A two-helix minibinder against a Bacteroidota sorting domain protein

The binder covers a patch of strands and an adjoining loop on a Bacteroidota protein, the secretion system C-terminal sorting domain-containing protein, and also brushes its N-terminal helix. Every structure and outcome here is computed, not measured, with effects on binding inferred from models of the complex.

Target sequence: MKKLTTLIIVVLMANFSFSQAGSGSLPEDELKSADLSELKIYPNPARECTFFEYSIPADCEKSIVRIYNIIGEEIERIEPDGLTGKIKINTFEYEPGLYIVKMINAGHEILSRKFRVVR

Starting binder, 64 residues: SIKEILKKILKILKKILEYIMDLLYDNEDENKEEDEEYWKYMEKMKKFLQRLIREIIKILKELD

Computed backbone of the complex, before any changes:
Amino acid sequence: MKKLTTLIIVVLMANFSFSQAGSGSLPEDELKSADLSELKIYPNPARECTFFEYSIPADCEKSIVRIYNIIGEEIERIEPDGLTGKIKINTFEYEPGLYIVKMINAGHEILSRKFRVVR
Amino acid sequence: SIKEILKKILKILKKILEYIMDLLYDNEDENKEEDEEYWKYMEKMKKFLQRLIREIIKILKELD
């Protein structure tokens, strides 16, 4: 089983390498508003709860925090109260695994973070 | 049985998807300095695996 999983990953990565044209550096640095936003998730891995400690730039004050499971289903949506704060997330009923947190403003993702839930 | 085989396949596919998700959602920004075609492939592979996993889950529910 482990050898098969490893072989599949190697084959997938090899296929992705075929499309390499040339290496390029990022054209511009990240948007200043994206750099000014922060999202810290702890504990990670989470057991029964975790905290999203966030900082949102003033021009992004109507941001929404969404939590997605590994197959892309939105399982929770949170509207932050204020530009900075800490939100308690009860992961008690979450299935163990990887989750993605996205901070979205005006329909645009301004940052994303991953965290794990364990038992 | 077919049900047990599908469950094993599902576990493997979820592990592969987790690996791809770890690459795409690295909490550091440096991974986005690669060319756009590379990240397009990674995003396409993520979506493909997500769809495949959802179809297998549907099949497993119908076998119950």

At the start, the binder's first helix lies across target Ile70, Leu98 and Ile100 and reaches Lys114 and Arg116, while its second helix meets the loop at Ile70 and Ile71. Each mutant is compared with the baseline, the best design so far. All mutations are in the binder.

Mutant 1. The Met42Phe variant is predicted to keep its affinity. Neither side chain at this second-helix position makes a lasting contact with the target. The binder moves, and its Asp22 and Asn27 lose hydrogen bonds to the backbone of target Lys114, at no evident cost. The starting design remains the baseline.

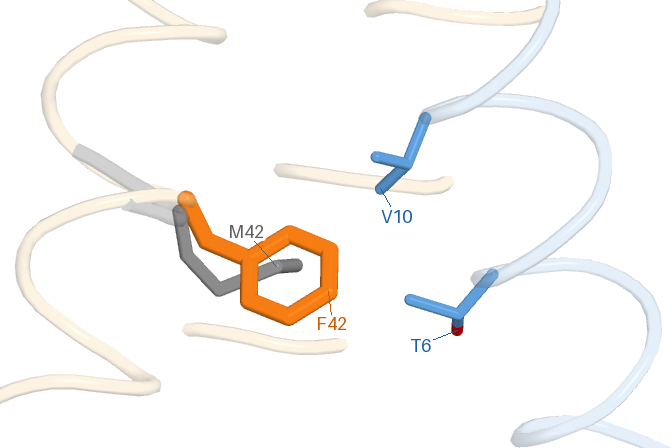
Met42Phe with target Thr6 and Val10, showing the old side chain in gray, the new one in orange and target residues in blue. Here and below, any dashes link polar atoms that lie close in one sampled model; the discussion ignores those that don't recur across predictions.

Mutant 2. In silico, Tyr25Trp with Glu33Gly should raise affinity. In the first helix, Trp25 keeps the tyrosine's contacts with target Ile100, Ser112 and Lys114 and adds Arg113, while position 33 stays off the interface. As the binder resettles, its Asp26 gains a salt bridge to Lys114, Asp22 and Asn27 lose their bonds to that residue's backbone, and Asn27 leaves Arg113. The larger ring may help, but the mutations are not separated. Both enter the baseline.

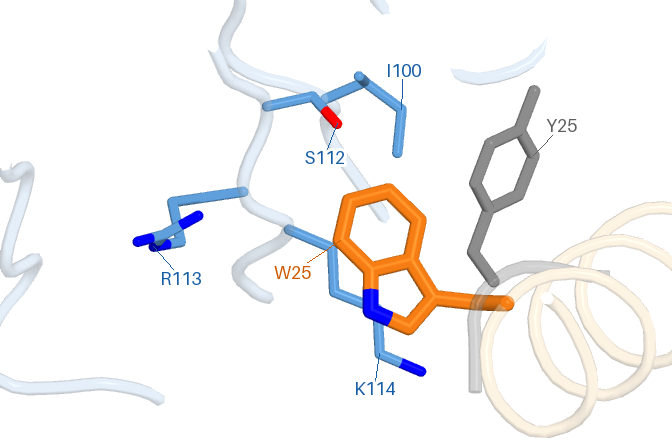
Tyr25Trp with target Ile100, Ser112, Arg113 and Lys114.

Mutant 3. With Leu17Tyr and Phe48Asp, predicted recognition of the target is far poorer than in the baseline. No reliable binding mode emerges. Binder Leu17 had rested against target Ile70, where tyrosine may be too bulky. Phe48 had no regular target contact, but an aspartate there could unsettle the packing between the binder's helices. Either mutation could be responsible.

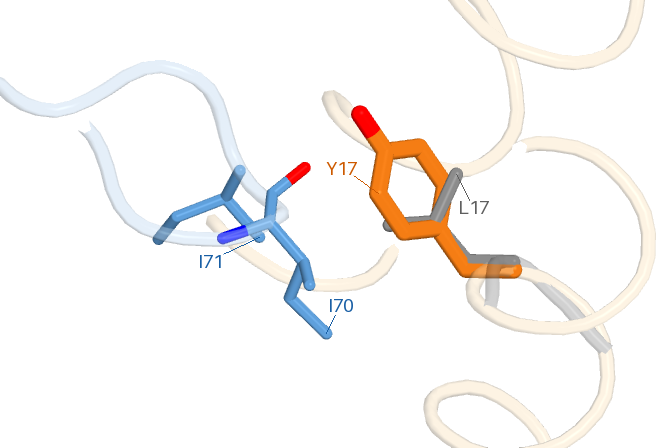
Leu17Tyr with target Ile70 and Ile71.

Mutant 4. Tyr41Trp gives an interface that is likely as good as the baseline's. The binder repositions, but neither ring at this second-helix site engages the target, so the extra aromatic surface seems to have nothing to bury itself against. Tyr41 stays.

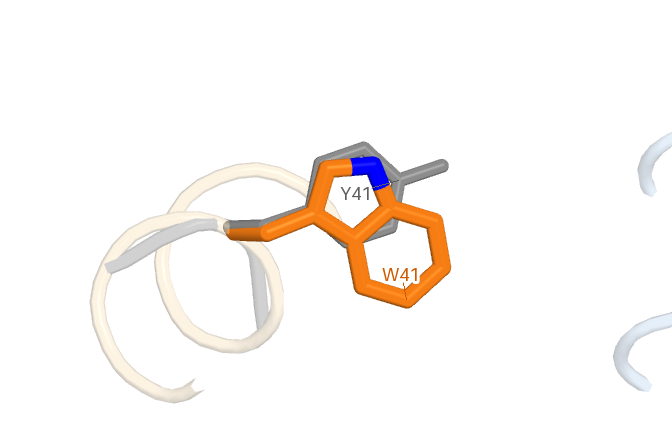
Tyr41Trp, with no target residue near enough to be drawn.

Mutant 5. Carrying Asp22Glu, the modelled complex appears more stable than the baseline. Binder Asp22 already forms salt bridges with target Lys114 and Arg116. Glutamate keeps both and also packs against Lys114 as the binder adjusts. The extra methylene probably lets the same charge reach its partners while burying more surface. Glu22 is carried forward.

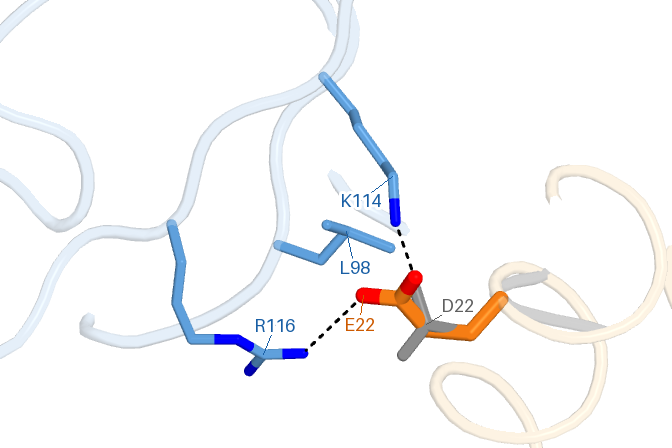
Asp22Glu with target Leu98, Lys114 and Arg116.

Mutant 6. The Arg54Ile variant is expected to keep its affinity. In the second helix, Arg54 both lies against target Ile71 and hydrogen bonds to its backbone. Isoleucine retains only the nonpolar contact, which suggests that the bond is dispensable when that packing survives. With nothing gained, the baseline keeps Arg54.

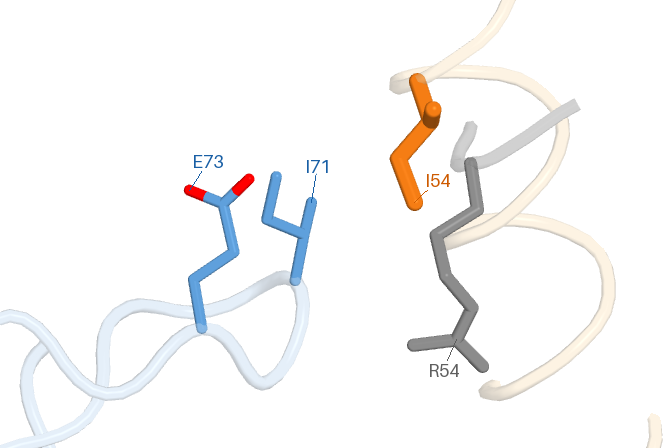
Arg54Ile with target Ile71 and Glu73.

Mutant 7. In silico, Met21Gly with Met42Glu should lower affinity sharply. The binder no longer docks convincingly. Its Met21 had spanned target Ile70, Leu98 and Ile100, and glycine would leave that hydrophobic patch uncovered while weakening the helix. Binder Met42 by now touches target Leu12, an unpromising neighbour for a carboxylate, so both mutations may contribute.

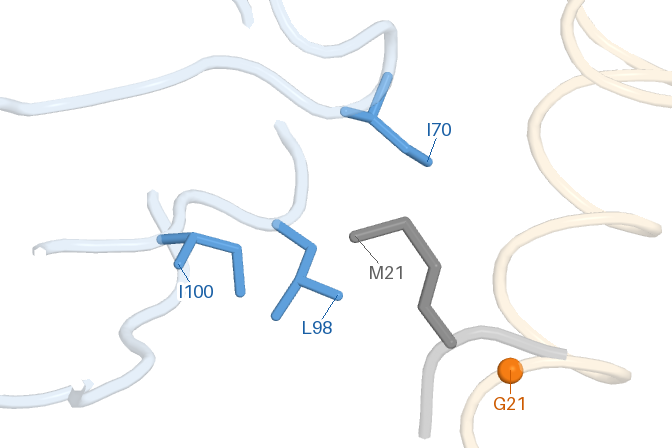
Met21Gly with target Ile70, Leu98 and Ile100.

Mutant 8. In the Ile53Thr variant, computed recognition is poorer than in the baseline. Threonine still meets target Ile71, but the binder shifts and its Glu18 loses a hydrogen bond to the backbone of target Leu98. A smaller, more polar side chain probably covers Ile71 less well, and the effect appears to extend to the other helix.

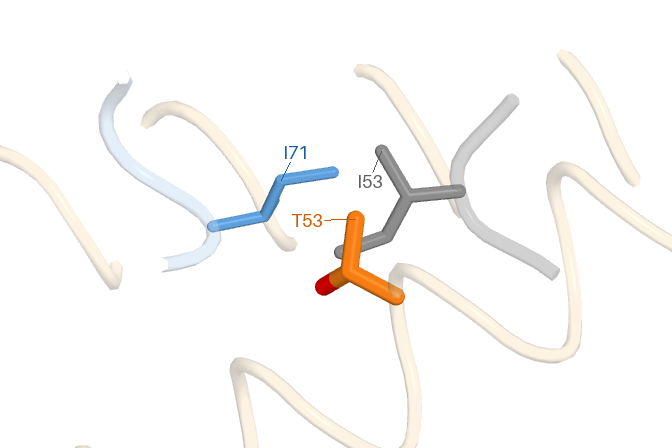
Ile53Thr with target Ile71.

Mutant 9. Together, Met21Lys, Asp26Lys and Arg54Asn give an interface that is likely far worse than the baseline's. The model finds no dependable placement. Lysine at 21 would bring charge onto target Ile70, Leu98 and Ile100, lysine at 26 could repel target Lys114, which the aspartate now only grazes, and asparagine may be too short to cover Ile71. Their shares of the loss cannot be separated.

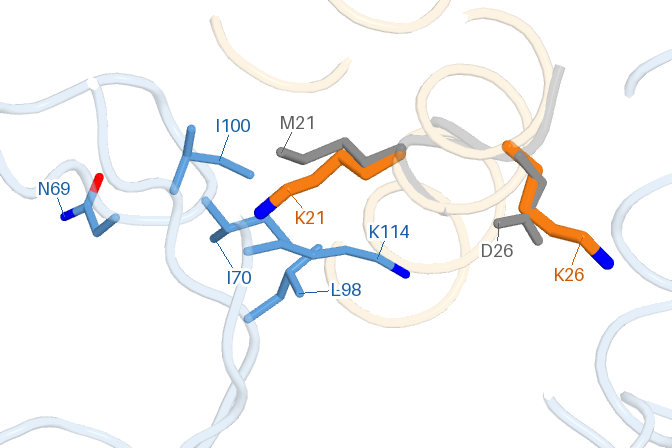
Met21Lys and Asp26Lys with target Asn69, Ile70, Leu98, Ile100 and Lys114.

Mutant 10. Carrying Glu22Gln and Met45Ala, the predicted complex appears far less stable. Its arrangement becomes uncertain. Glutamine has the length of glutamate but cannot form the salt bridges to target Lys114 and Arg116. Binder Met45 has no persistent target contact in this baseline, making the lost charge the likelier cause, although alanine could disturb the binder itself.

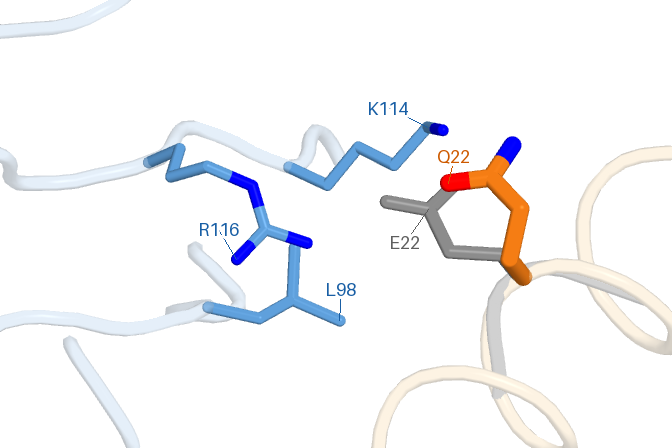
Glu22Gln with target Leu98, Lys114 and Arg116.

Mutant 11. The Glu22Ala variant is predicted to lose much of its affinity. This mutation alone leaves the binder without a credible docking position. Alanine offers neither the charge that pairs with target Lys114 and Arg116 nor the length to lie along Lys114, so the side chain at 22 appears to be an anchor.

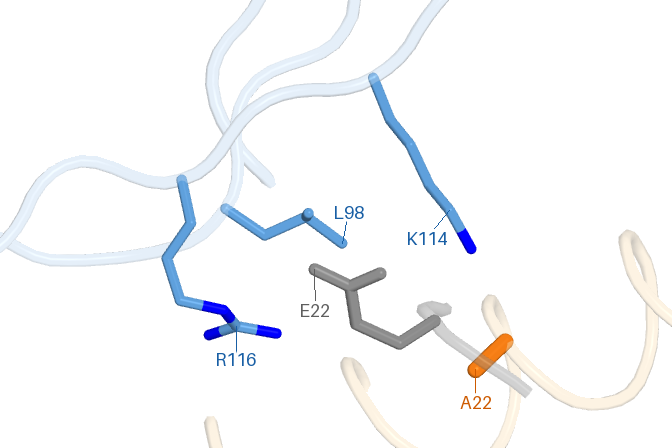
Glu22Ala with target Leu98, Lys114 and Arg116.

Mutant 12. In silico, Asp26Leu should lower affinity greatly. Aspartate only skims target Lys114, and leucine makes no sustained contact. In the altered pose, binder Met21 leaves target Leu98 and binder Trp25 leaves Ile100. So faint an original contact hardly explains the loss, though negative charge near the lysine may help hold the first helix in place.

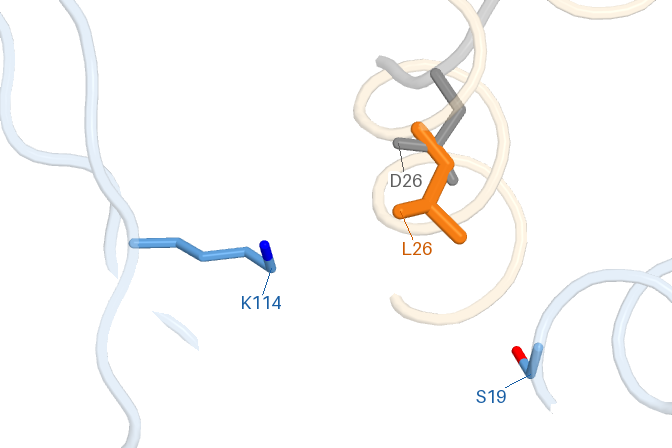
Asp26Leu with target Ser19 and Lys114.

Mutant 13. With Leu17Lys, Ile20Val and Met42Leu, expected recognition falls far below the baseline's. No trustworthy complex forms in the model. Binder Ile20 is off the interface, and Met42, which touches target Leu12, is replaced conservatively. A lysine where Leu17 lay against target Ile70 is the most suspect change, though it is not tested alone.

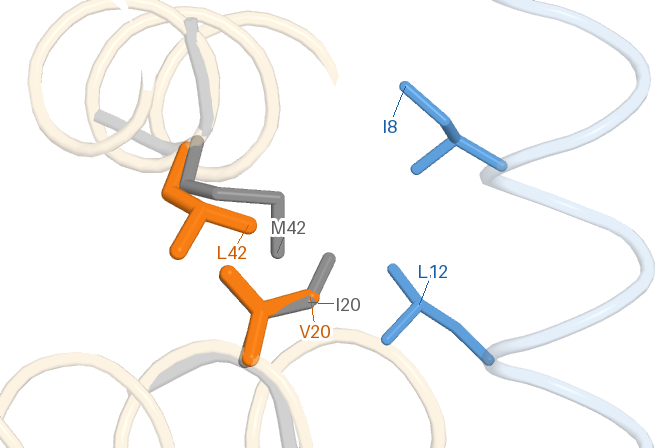
Met42Leu and Ile20Val with target Ile8 and Leu12.

Mutant 14. Leu17Phe, Tyr19Trp and Ile53Glu yield an interface that is likely much worse than the baseline's. The binder's position is left unresolved. Larger rings replace the side chains touching target Ile70 and Leu12, respectively, and a carboxylate replaces the isoleucine against Ile71. That last change fits the predicted cost of threonine at 53, but crowding by either ring could matter too.

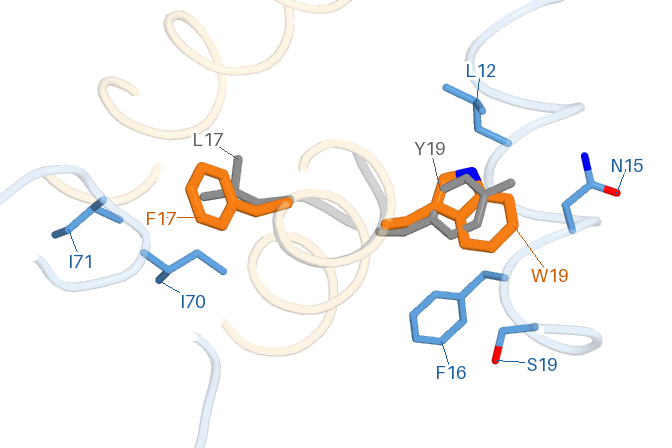
Tyr19Trp and Leu17Phe with target Leu12, Asn15, Phe16, Ser19, Ile70 and Ile71.

Mutant 15. Carrying Lys14Val and Tyr41Lys, the modelled complex appears far less stable. Binder Lys14 had a salt bridge to target Glu95, whereas valine just brushes Ile70. Position 41 remains clear of the target. The binder moves, and its Glu18 again loses the bond to the Leu98 backbone. These losses may contribute, but so might effects of either mutation on the binder's own structure.

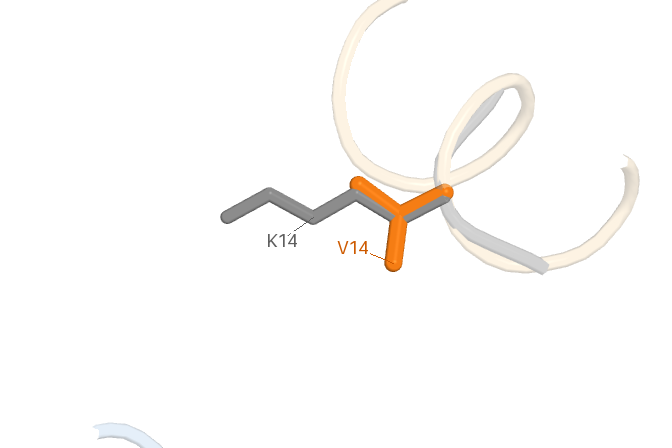
Lys14Val, with no target residue near enough to be drawn.

Mutant 16. The variant with Lys15Ser, Met21Leu and Trp25Val is predicted to gain affinity. Position 15 stays off the interface, Leu21 keeps all of methionine's partners, and Val25 retains target Ile100, Ser112 and Arg113 while releasing Lys114. Binder Glu22 now also packs against target Leu98, so the smaller residues may let the helix seat better, although no single mutation can be credited. The gain comes despite binder Glu28 approaching the like-charged target Glu109, and despite the loss of the Lys14 bridge to target Glu95, which therefore seems dispensable. All three mutations join the baseline.

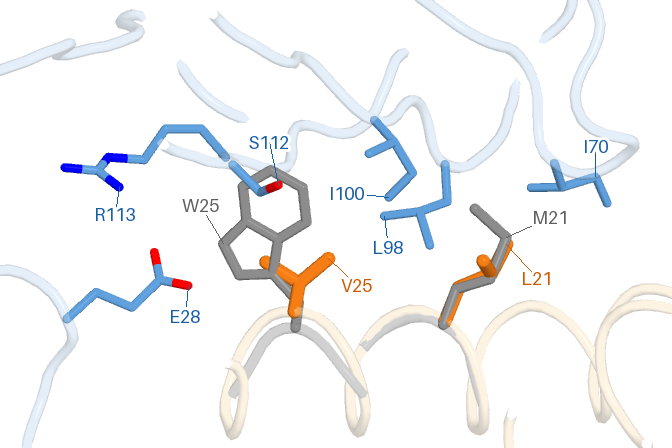
Trp25Val and Met21Leu with target Glu28, Ile70, Leu98, Ile100, Ser112 and Arg113.

Mutant 17. In silico, Leu21Ile, Glu22Ile and Arg54Asn should lower affinity. Ile21 keeps the same three hydrophobic partners. Ile22 still lies against target Leu98 and Lys114 but has no salt bridges, and Asn54 loses the backbone bond and scarcely reaches Ile71. Binder Val25 slips off Ile100, Glu28 meets target Ser112, and binder Lys46 comes close to target Lys102. The missing charge at 22 plausibly contributes, while the retained packing may explain why this mutant, unlike the alanine one, still docks.

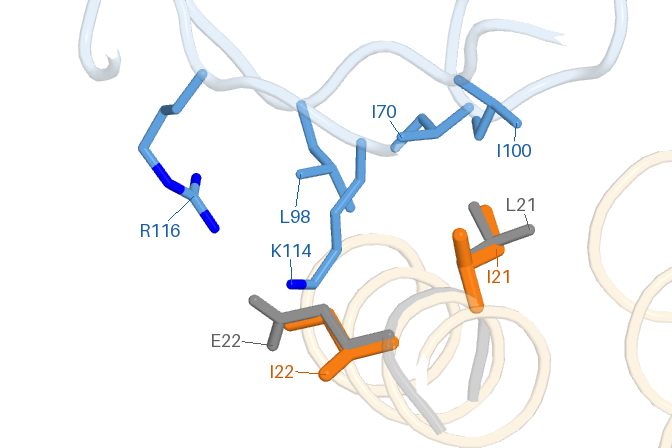
Glu22Ile and Leu21Ile with target Ile70, Leu98, Ile100, Lys114 and Arg116.

The best design is mutant 16, which carries Lys15Ser, Met21Leu, Asp22Glu, Tyr25Val and Glu33Gly relative to the start. It is predicted to bind far better than the starting binder, and its interface is modelled with confidence.

Final binder: SIKEILKKILKILKSILEYILELLVDNEDENKGEDEEYWKYMEKMKKFLQRLIREIIKILKELD

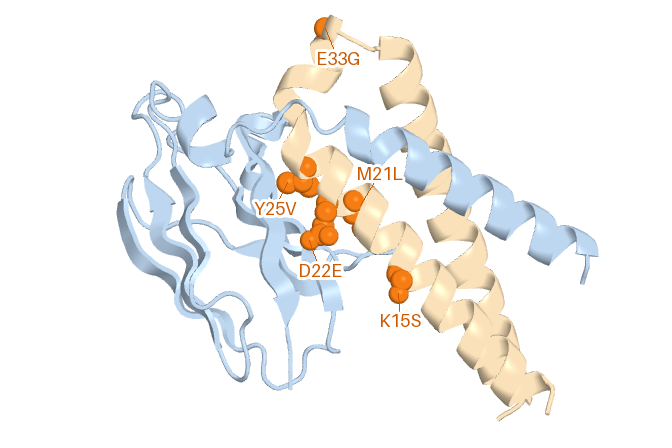
The final complex, with the target in pale blue, the binder in pale orange and the side chains that differ from the start as orange spheres.

The predictions favor a binder that covers this target's hydrophobic patch and sets acidic groups along its basic edge. In the first helix, Leu17 lies on target Ile70, and leucine or methionine at 21 spans Ile70, Leu98 and Ile100. Position 25 accepts nonpolar side chains as different as tryptophan and valine. Glutamate is preferred at 22, pairing with target Lys114 and Arg116, and Asp26 near Lys114 is worth keeping. Binder Glu18 bonds to the Leu98 backbone and pairs with Arg116, though it is never varied.

In the second helix, the models favor Ile53 against target Ile71 and a side chain at 54 that can also pack there, either arginine or isoleucine. Binder Gln50, also untested, bonds to the Ile70 backbone. Aromatic swaps at 41 and 42 bring no predicted gain.

The clearest things to avoid, on these predictions, are alanine at 22, leucine at 26 and a small polar residue at 53. Other neutral residues at 22, glycine or lysine at 21, rings or lysine at 17, and valine at 14 also look unfavorable, but that evidence comes only from combined mutations.